A minibinder against the Diversisporales protein 10414_t:CDS:1

A phenylalanine on a strand, with helices lying alongside, was the landmark of this site on 10414_t:CDS:1, a protein from Diversisporales. The sequence used may be just one domain of it.

Target: MEKSMASYIPHFIIPDCDHILFEKTALANPHSFYRMNLIQGRLEIMPLTVFGEPDEAESNIIADIVIWCRANRNLVGHHGGSQGAYRLRDGNILGPNASVVLRTRWDALSISDQQKFPRVAPNFVVELRSTGNSPQDVHRKMLLWINAGIC

Starting binder, 68 residues: MRKLRFALALALDFLARGFSVIMTSYDDDEFEVIPGDPEDPGEAVYFEVVPDDDGSPSLRLVRRRRRR

This is the structural model for those sequences.
Amino acid sequence: MEKSMASYIPHFIIPDCDHILFEKTALANPHSFYRMNLIQGRLEIMPLTVFGEPDEAESNIIADIVIWCRANRNLVGHHGGSQGAYRLRDGNILGPNASVVLRTRWDALSISDQQKFPRVAPNFVVELRSTGNSPQDVHRKMLLWINAGIC
Amino acid sequence: MRKLRFALALALDFLARGFSVIMTSYDDDEFEVIPGDPEDPGEAVYFEVVPDDDGSPSLRLVRRRRRR
């Protein structure tokens, strides 16, 4: 009956994944159309983009963020798009659609902690629902960011 | 999208003021902007964008979430 339930794409889940296996898997599969998240010891793989509408919204958000970052260089240490991910203190590795790390957090990292999957919670993240995700999927992601101490 | 640009402008204003911020888009017209509490980084403050009587967007405090 509810037509929206049929449009969601299920996540592909690999159990028993640690951060070492996550990093090896992600680095071995560069340029994929999939986003990878490590959540409570499980590797979740989901499509990066399904249709054009989420892609346009993402592009507009990233462009506006970059413009803001360039206007506020004294505040910004790092900004990223949907291909980045962050290693968080709870052991999760999460990739948002867009992010900003302010200079105070970014400059506190060692050079090695800035590489690959930076060991920092961003100051700003954007999570956009794609047509392949349920609203509950996006809400769960928001709660994961809160639990990791971003807010 | 007028509402998306409003939500982003609000989120960036909070960020410039030193808050950590989560911006979530559920649909084209449904957004949440959740600034953190700079005095207590483990506590989130939630606002939602709601229309006023004249249709203008406004903010409503939804709740504070305490992390232990």

The binder's first helix lay over that residue, target Phe124, and its first strand paired with the target strand running from Asn123 to Glu127. Every structure and effect described here came from computed models of the interface, not from measurement. Each design made substitutions in the best binder so far, called the parent sequence.

1. The first design changed leucine 12 to glutamate, in the helix, where the leucine had rested on target Trp68 and Phe124. The binder formed a weaker predicted interaction than the parent sequence, which was kept. Glu12 reached Trp68 but not Phe124, and its charge probably suited this aromatic patch poorly.

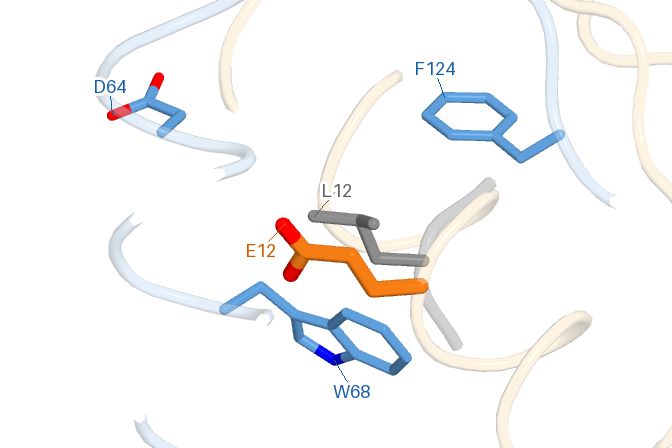
Leucine 12 to glutamate, with the old side chain gray, the new one orange, and target Asp64, Trp68 and Phe124 blue. Throughout, dashed lines are the polar contacts of just the one model drawn; only those that persist from model to model count as bonds in the text.

2. Four substitutions came together: leucine 4 to glycine, serine 20 to tyrosine, methionine 23 to aspartate and aspartate 27 to asparagine. On the target, Leu4 had touched Ile61, Ser20 had hydrogen-bonded to Arg105 and Ile150, Met23 had covered Phe124 and Val126, and Asp27 had formed a salt bridge with Arg129. Predicted binding fell sharply, and the set was dropped. No reliable complex emerged. Lost hydrophobic packing or crowding at position 20 may have contributed.

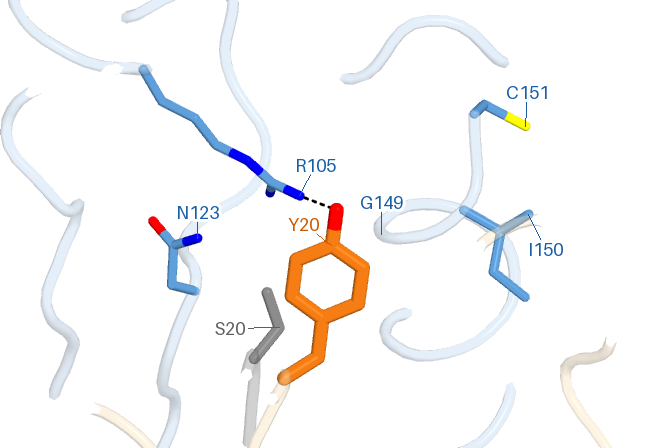
Serine 20 to tyrosine, with target Arg105, Asn123 and Ile150.

3. Alanine 44 to isoleucine altered a third-strand residue that had no consistent target contact. Modelled binding improved, and this design became the parent sequence. Ile44 settled on target Ile146, while binder Arg67 gained a hydrogen bond to the backbone of target Cys151. The longer side chain probably reached hydrophobic surface that alanine could not.

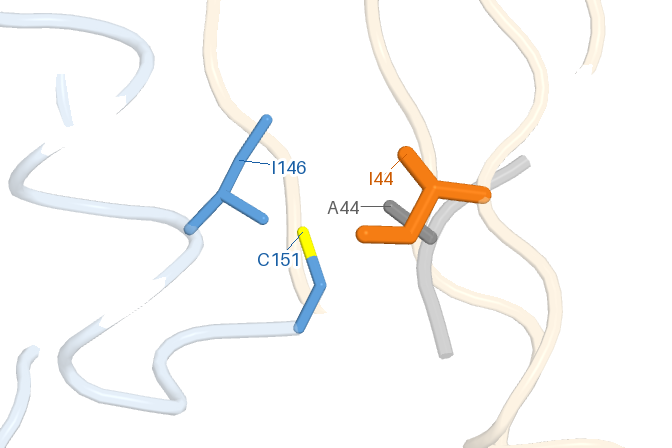
Alanine 44 to isoleucine, with target Ile146 and Cys151.

4. This design combined methionine 23 to leucine, serine 25 to arginine, aspartate 27 to glycine and isoleucine 34 to valine. Met23 and Ser25 had paired with the target backbone, Asp27 had bridged to target Arg129, and Ile34 had touched target Met142. The computed consequence for complex formation was a gain, and all four were carried forward. Strand pairing survived, Leu23 kept target Val126, and Arg25 formed a salt bridge with target Asp55. Gly27 gave up its contact, and Val34 only grazed the target. No single substitution could be credited.

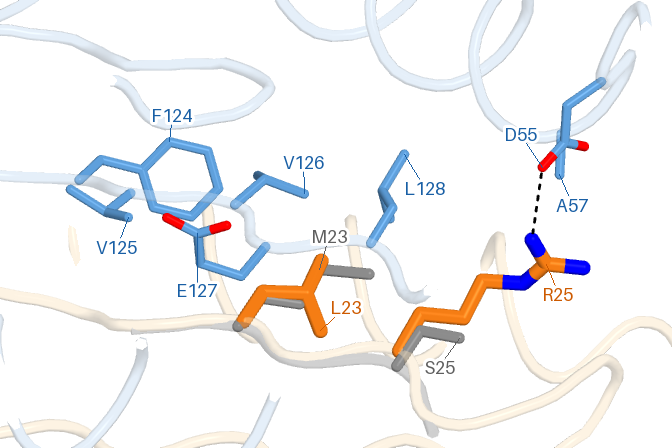
Serine 25 to arginine and methionine 23 to leucine, with target Asp55, Val126 and Leu128.

5. Glutamate 39 to aspartate shortened a loop residue that made no lasting target contact. The predicted interaction roughly matched that of the parent sequence, which stayed. Asp39 also kept clear of the target, with the same charge.

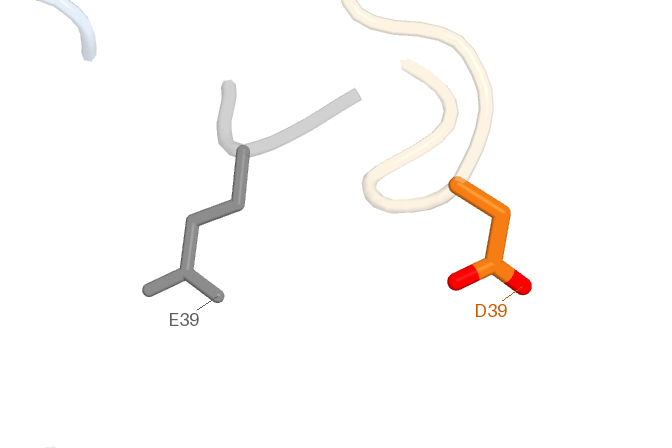
Glutamate 39 to aspartate, with the old binder overlaid on the new pose and no target residue near enough to draw.

6. Next came leucine 15 to isoleucine, serine 20 to arginine, tyrosine 26 to leucine and proline 38 to serine. On the target, Leu15 had nestled among Trp68, Val100, Leu102, Asn123 and Phe124, Ser20 had bonded to Arg105, and Tyr26 had met Pro135 and His139. Pro38 had no steady partner. Expected binding moved steeply downward, and the set was discarded. The binder could not be placed with confidence. Arginine facing target Arg105 and a reshaped side chain at 15 were both plausible causes.

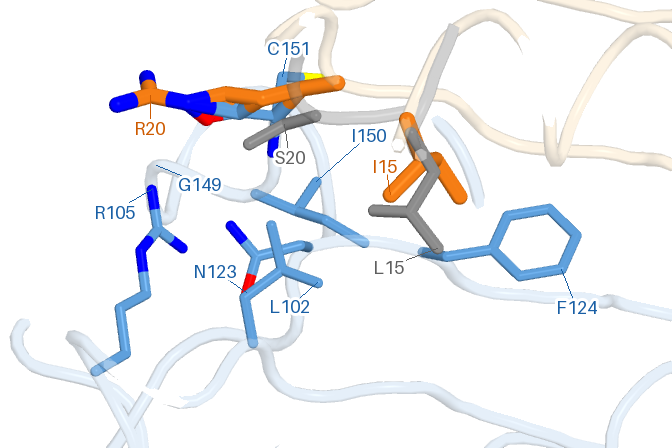
Serine 20 to arginine and leucine 15 to isoleucine, with target Leu102, Arg105 and Phe124.

7. Valine 21 to methionine changed a strand residue that had paired with target Asn123 and Val125 and leaned on Phe124. Predicted binding worsened, so valine stayed. Met21 kept those contacts, although binder Arg25 lost its salt bridge. A long, flexible side chain may have supported the strand less well than compact, branched valine.

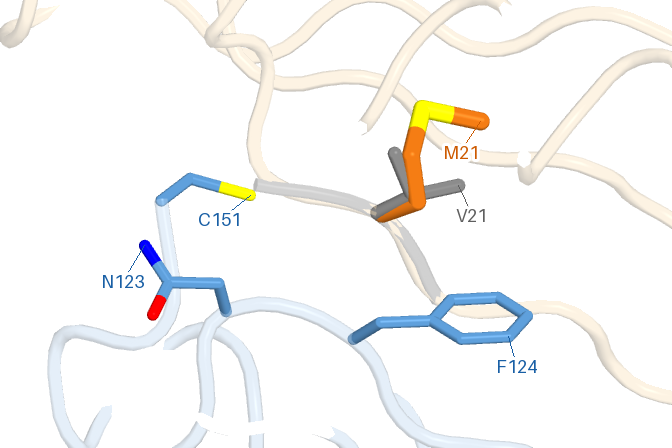
Valine 21 to methionine, with target Asn123, Phe124 and Cys151.

8. The first strand received valine 21 to alanine, leucine 23 to methionine, threonine 24 to asparagine and arginine 25 to serine. These residues had touched target Phe124, Val126, Val138 and Asp55, respectively. The modelled result was a large loss, and none was kept. No dependable pose was found, perhaps because removing valine and threonine, both good strand formers, loosened the pairing.

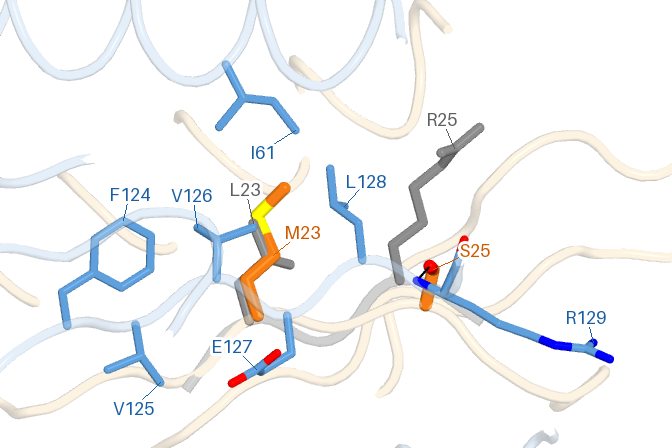
Leucine 23 to methionine and arginine 25 to serine, with target Val126, Glu127 and Leu128.

9. Leucine 8 to glutamate replaced a helix residue lying against target Ile61, Asp64, Ile65 and Phe124. The binder's predicted interaction was about as strong as before, and the parent sequence stood. Glu8 retained only Ile61 and Asp64, bringing like charges together. The contacts did not explain this tolerance.

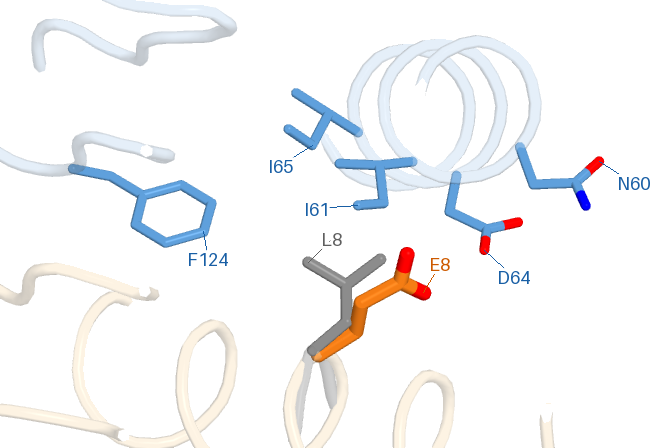
Leucine 8 to glutamate, with target Ile61, Asp64, Ile65 and Phe124.

10. Valine 21 to alanine was now made alone, trimming the side chain that touched target Phe124. Computed binding dropped steeply, and valine remained. Ala21 still paired with the target strand and touched Phe124, so the contacts revealed little. Since methionine also fared worse, valine's shape and strand preference probably mattered. This substitution could have sufficed for the loss in design 8.

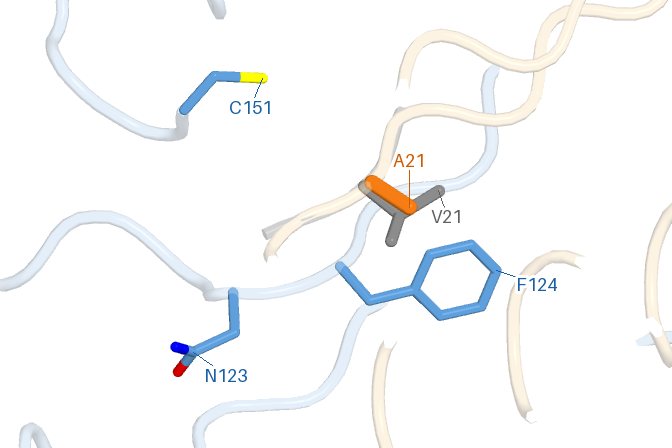
Valine 21 to alanine, with target Asn123, Phe124 and Cys151.

11. Alanine 11 to aspartate changed a small helix residue sitting on target Phe124. Predicted binding worsened greatly, and the substitution was rejected. The model gave no trustworthy arrangement. Burying a carboxylate against an aromatic ring was probably costly, and aspartate is also a poor helix former.

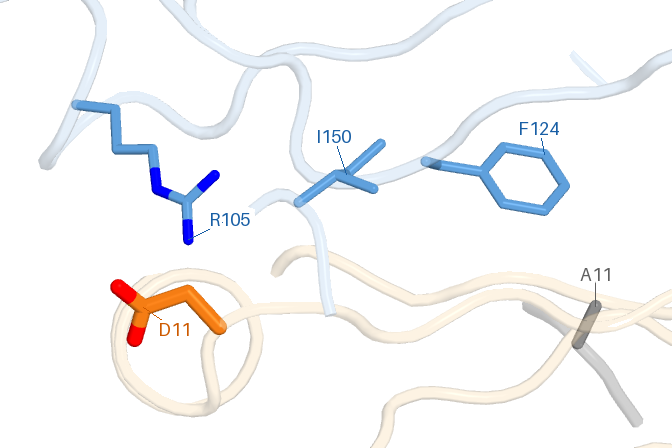
Alanine 11 to aspartate, overlaid on the earlier design's pose, with target Arg105, Phe124 and Ile150.

12. Proline 35 to leucine altered a second-strand position with no regular target contact. The predicted gain in complex formation was large, making this the new parent sequence. Leu35 merely brushed target Cys151, while binder Ile22 picked up target Val125 and binder Ile44 picked up Cys151. Proline lacks a backbone amide hydrogen, so replacing it may have steadied the binder's own sheet.

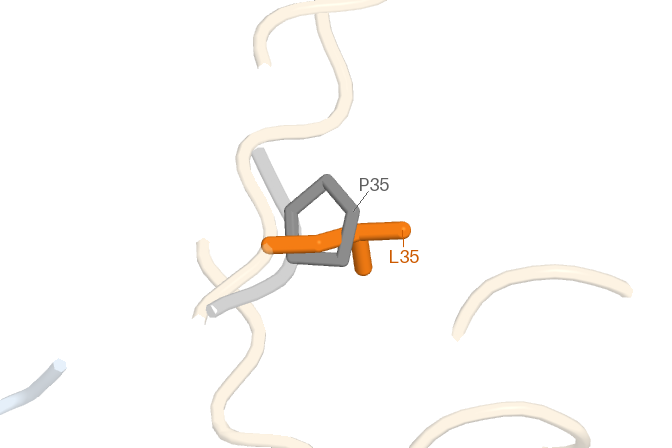
Proline 35 to leucine, with no target residue close enough to show.

13. Tyrosine 26 to aspartate removed a ring that had lain on target Pro135, Val138 and His139 and hydrogen-bonded to the histidine. The modelled interaction about equalled that of the parent sequence, which was retained. Asp26 only skimmed target Arg129 and Pro135, suggesting that the ring had contributed less than its contacts implied.

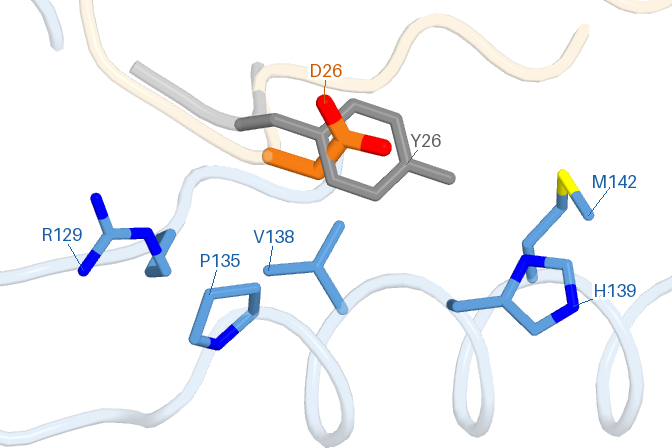
Tyrosine 26 to aspartate, with target Arg129, Pro135, Val138 and His139.

14. Serine 20 to aspartate changed the residue hydrogen-bonded to target Arg105 and the Ile150 backbone. Predicted binding moved in neither direction, and serine stayed. Asp20 made a salt bridge with Arg105 and hydrogen bonds to target Asn123 and Cys151. Binder Ile22, Ile44 and Tyr46 each lost some packing, which may have offset these additions.

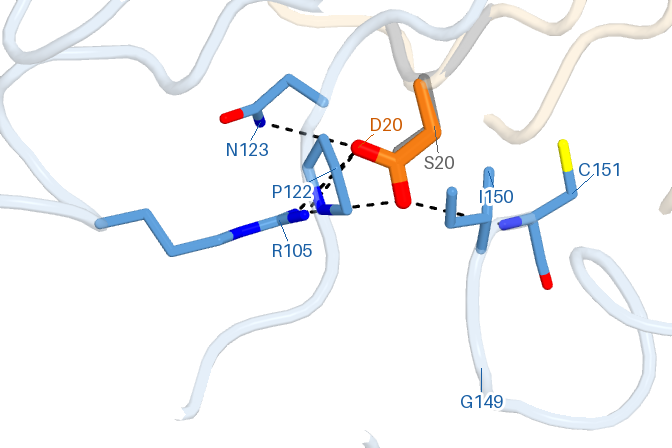
Serine 20 to aspartate, with target Arg105, Asn123, Ile150 and Cys151.

15. Arginine 67 to leucine replaced a tail residue that had bonded to the backbone of target Cys151. Expected binding held, and the parent sequence was unchanged. Leu67 rested on target Ile146 instead, apparently trading one modest contact for another.

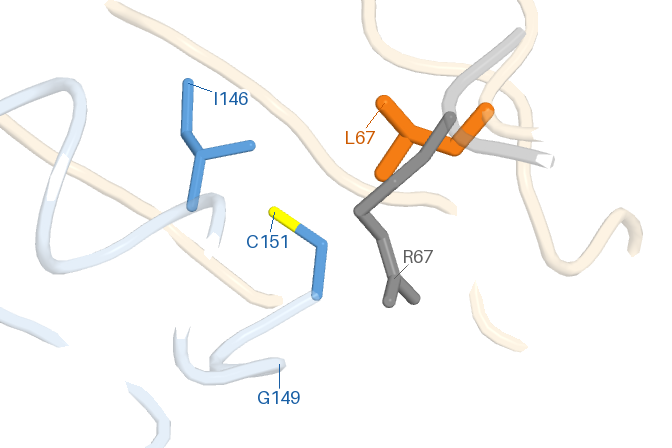
Arginine 67 to leucine, with target Ile146 and Cys151.

16. Arginine 25 to glutamate reversed the charge facing target Asp55, at a residue that also touched Ala57 and Leu128. It made no real difference to predicted complex formation and was not adopted. Glu25 lost the salt bridge but kept Leu128 and its backbone pairing with target Glu127, so the bridge seemed dispensable.

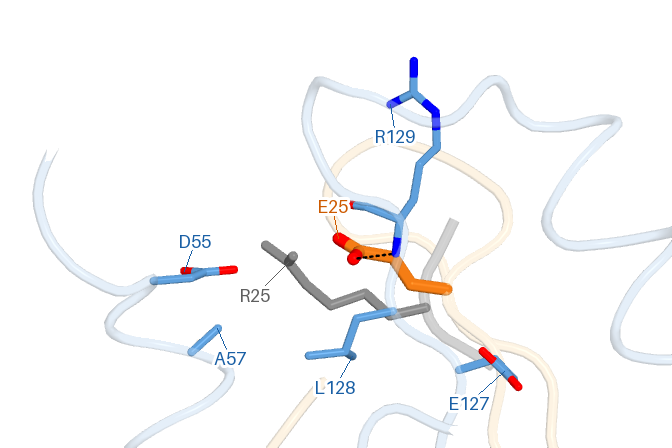
Arginine 25 to glutamate, with target Asp55, Glu127, Leu128 and Arg129.

17. This design joined leucine 4 to glutamine, leucine 8 to phenylalanine, arginine 25 to lysine and tyrosine 46 to phenylalanine. On the target, the leucines had flanked Ile61, Arg25 had bridged to Asp55, and Tyr46 had covered Met142 and Ile146. The computed interaction was level with that of the parent sequence, which stayed. Gln4 kept Ile61, Phe8 reached Val126, Lys25 lacked the bridge, and Phe46 packed as tyrosine had. Small opposing effects may have cancelled.

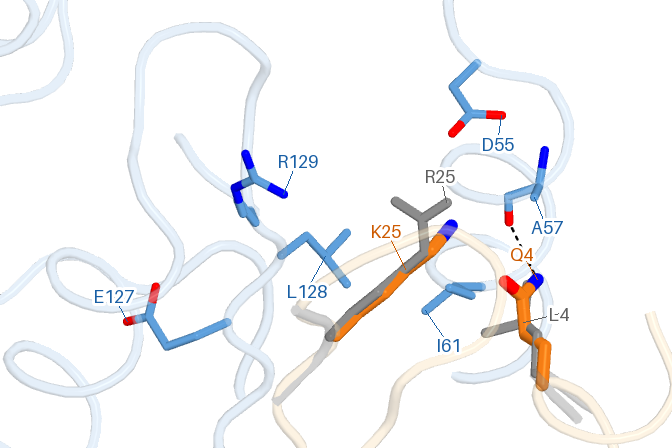
Arginine 25 to lysine and leucine 4 to glutamine, with target Asp55, Ile61 and Leu128.

18. Isoleucine 22 to serine shrank a side chain set against target Val125, Met142, Ile146 and Ile150. Predicted binding showed no clear shift, and isoleucine was kept. Ser22 hardly reached those residues, but binder Leu23 gained target Phe124 and binder Val34 gained Ile146, possibly compensating.

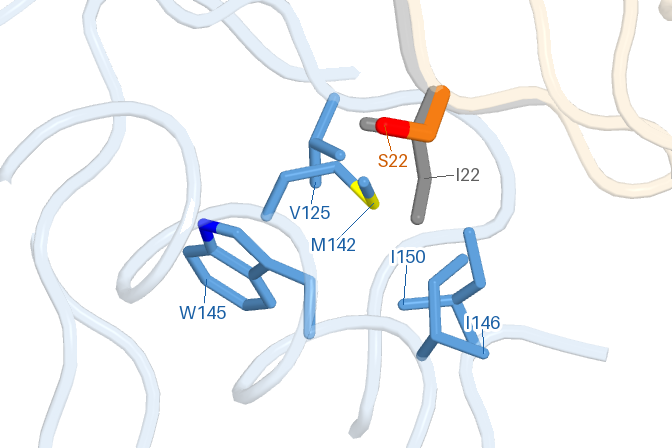
Isoleucine 22 to serine, with target Val125, Met142, Ile146 and Ile150.

19. Threonine 24 to valine swapped a hydroxyl for a methyl group beside target Val138. Modelled binding held, leaving the parent sequence in place. Val24 touched Met142 as well, but the similarly shaped side chains appeared interchangeable.

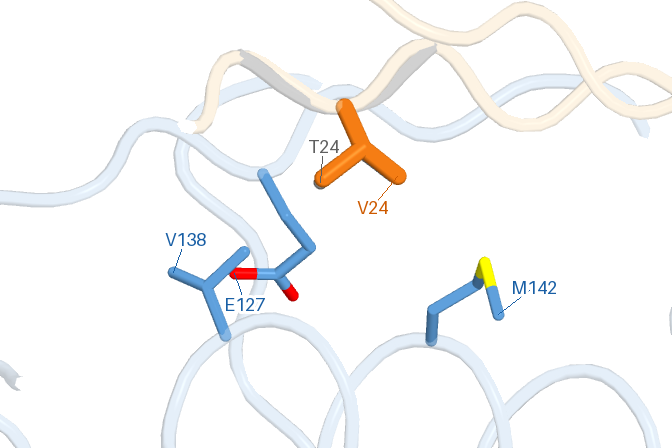
Threonine 24 to valine, with target Val138 and Met142.

The best binder was design 12, with a confidently modelled interface and far better predicted binding than the start. It carried Leu23, Arg25, Gly27, Val34, Leu35 and Ile44.

Final binder: MRKLRFALALALDFLARGFSVILTRYGDDEFEVVLGDPEDPGEIVYFEVVPDDDGSPSLRLVRRRRRR

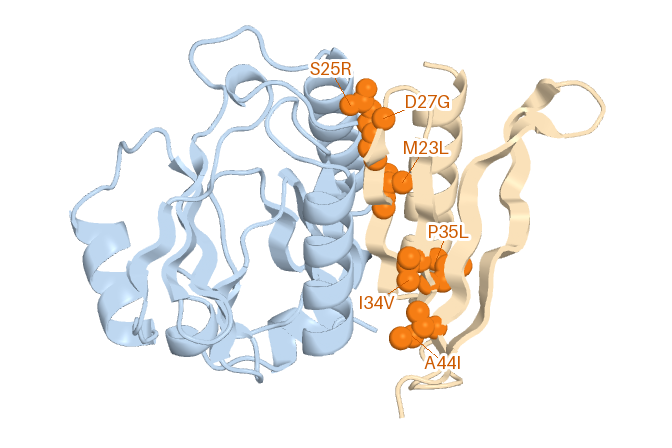
The final complex, with the target pale blue, the binder pale orange and side chains differing from the start as orange spheres.

The predictions favored a binder that paired its strand, through positions 21, 23 and 25, with the target backbone from Asn123 to Arg129, and that covered target Phe124 and Trp68 with nonpolar side chains. That meant alanine at 11, leucine at 12 and valine at 21. Leu15 shared this patch but was never changed alone. The predictions also favored isoleucine at 44, against target Ile146, and leucine over proline at 35. A small polar residue, serine or aspartate, suited position 20 beside target Arg105.

The substitutions to avoid were acidic residues at 11 or 12 and alanine or methionine at 21. Bulky residues at 20 were suspect, though tried only alongside other changes. Binder positions 8, 22, 24, 25, 26 and 67 each tolerated a substitution despite touching the target, and an added salt bridge did not by itself bring better predicted binding.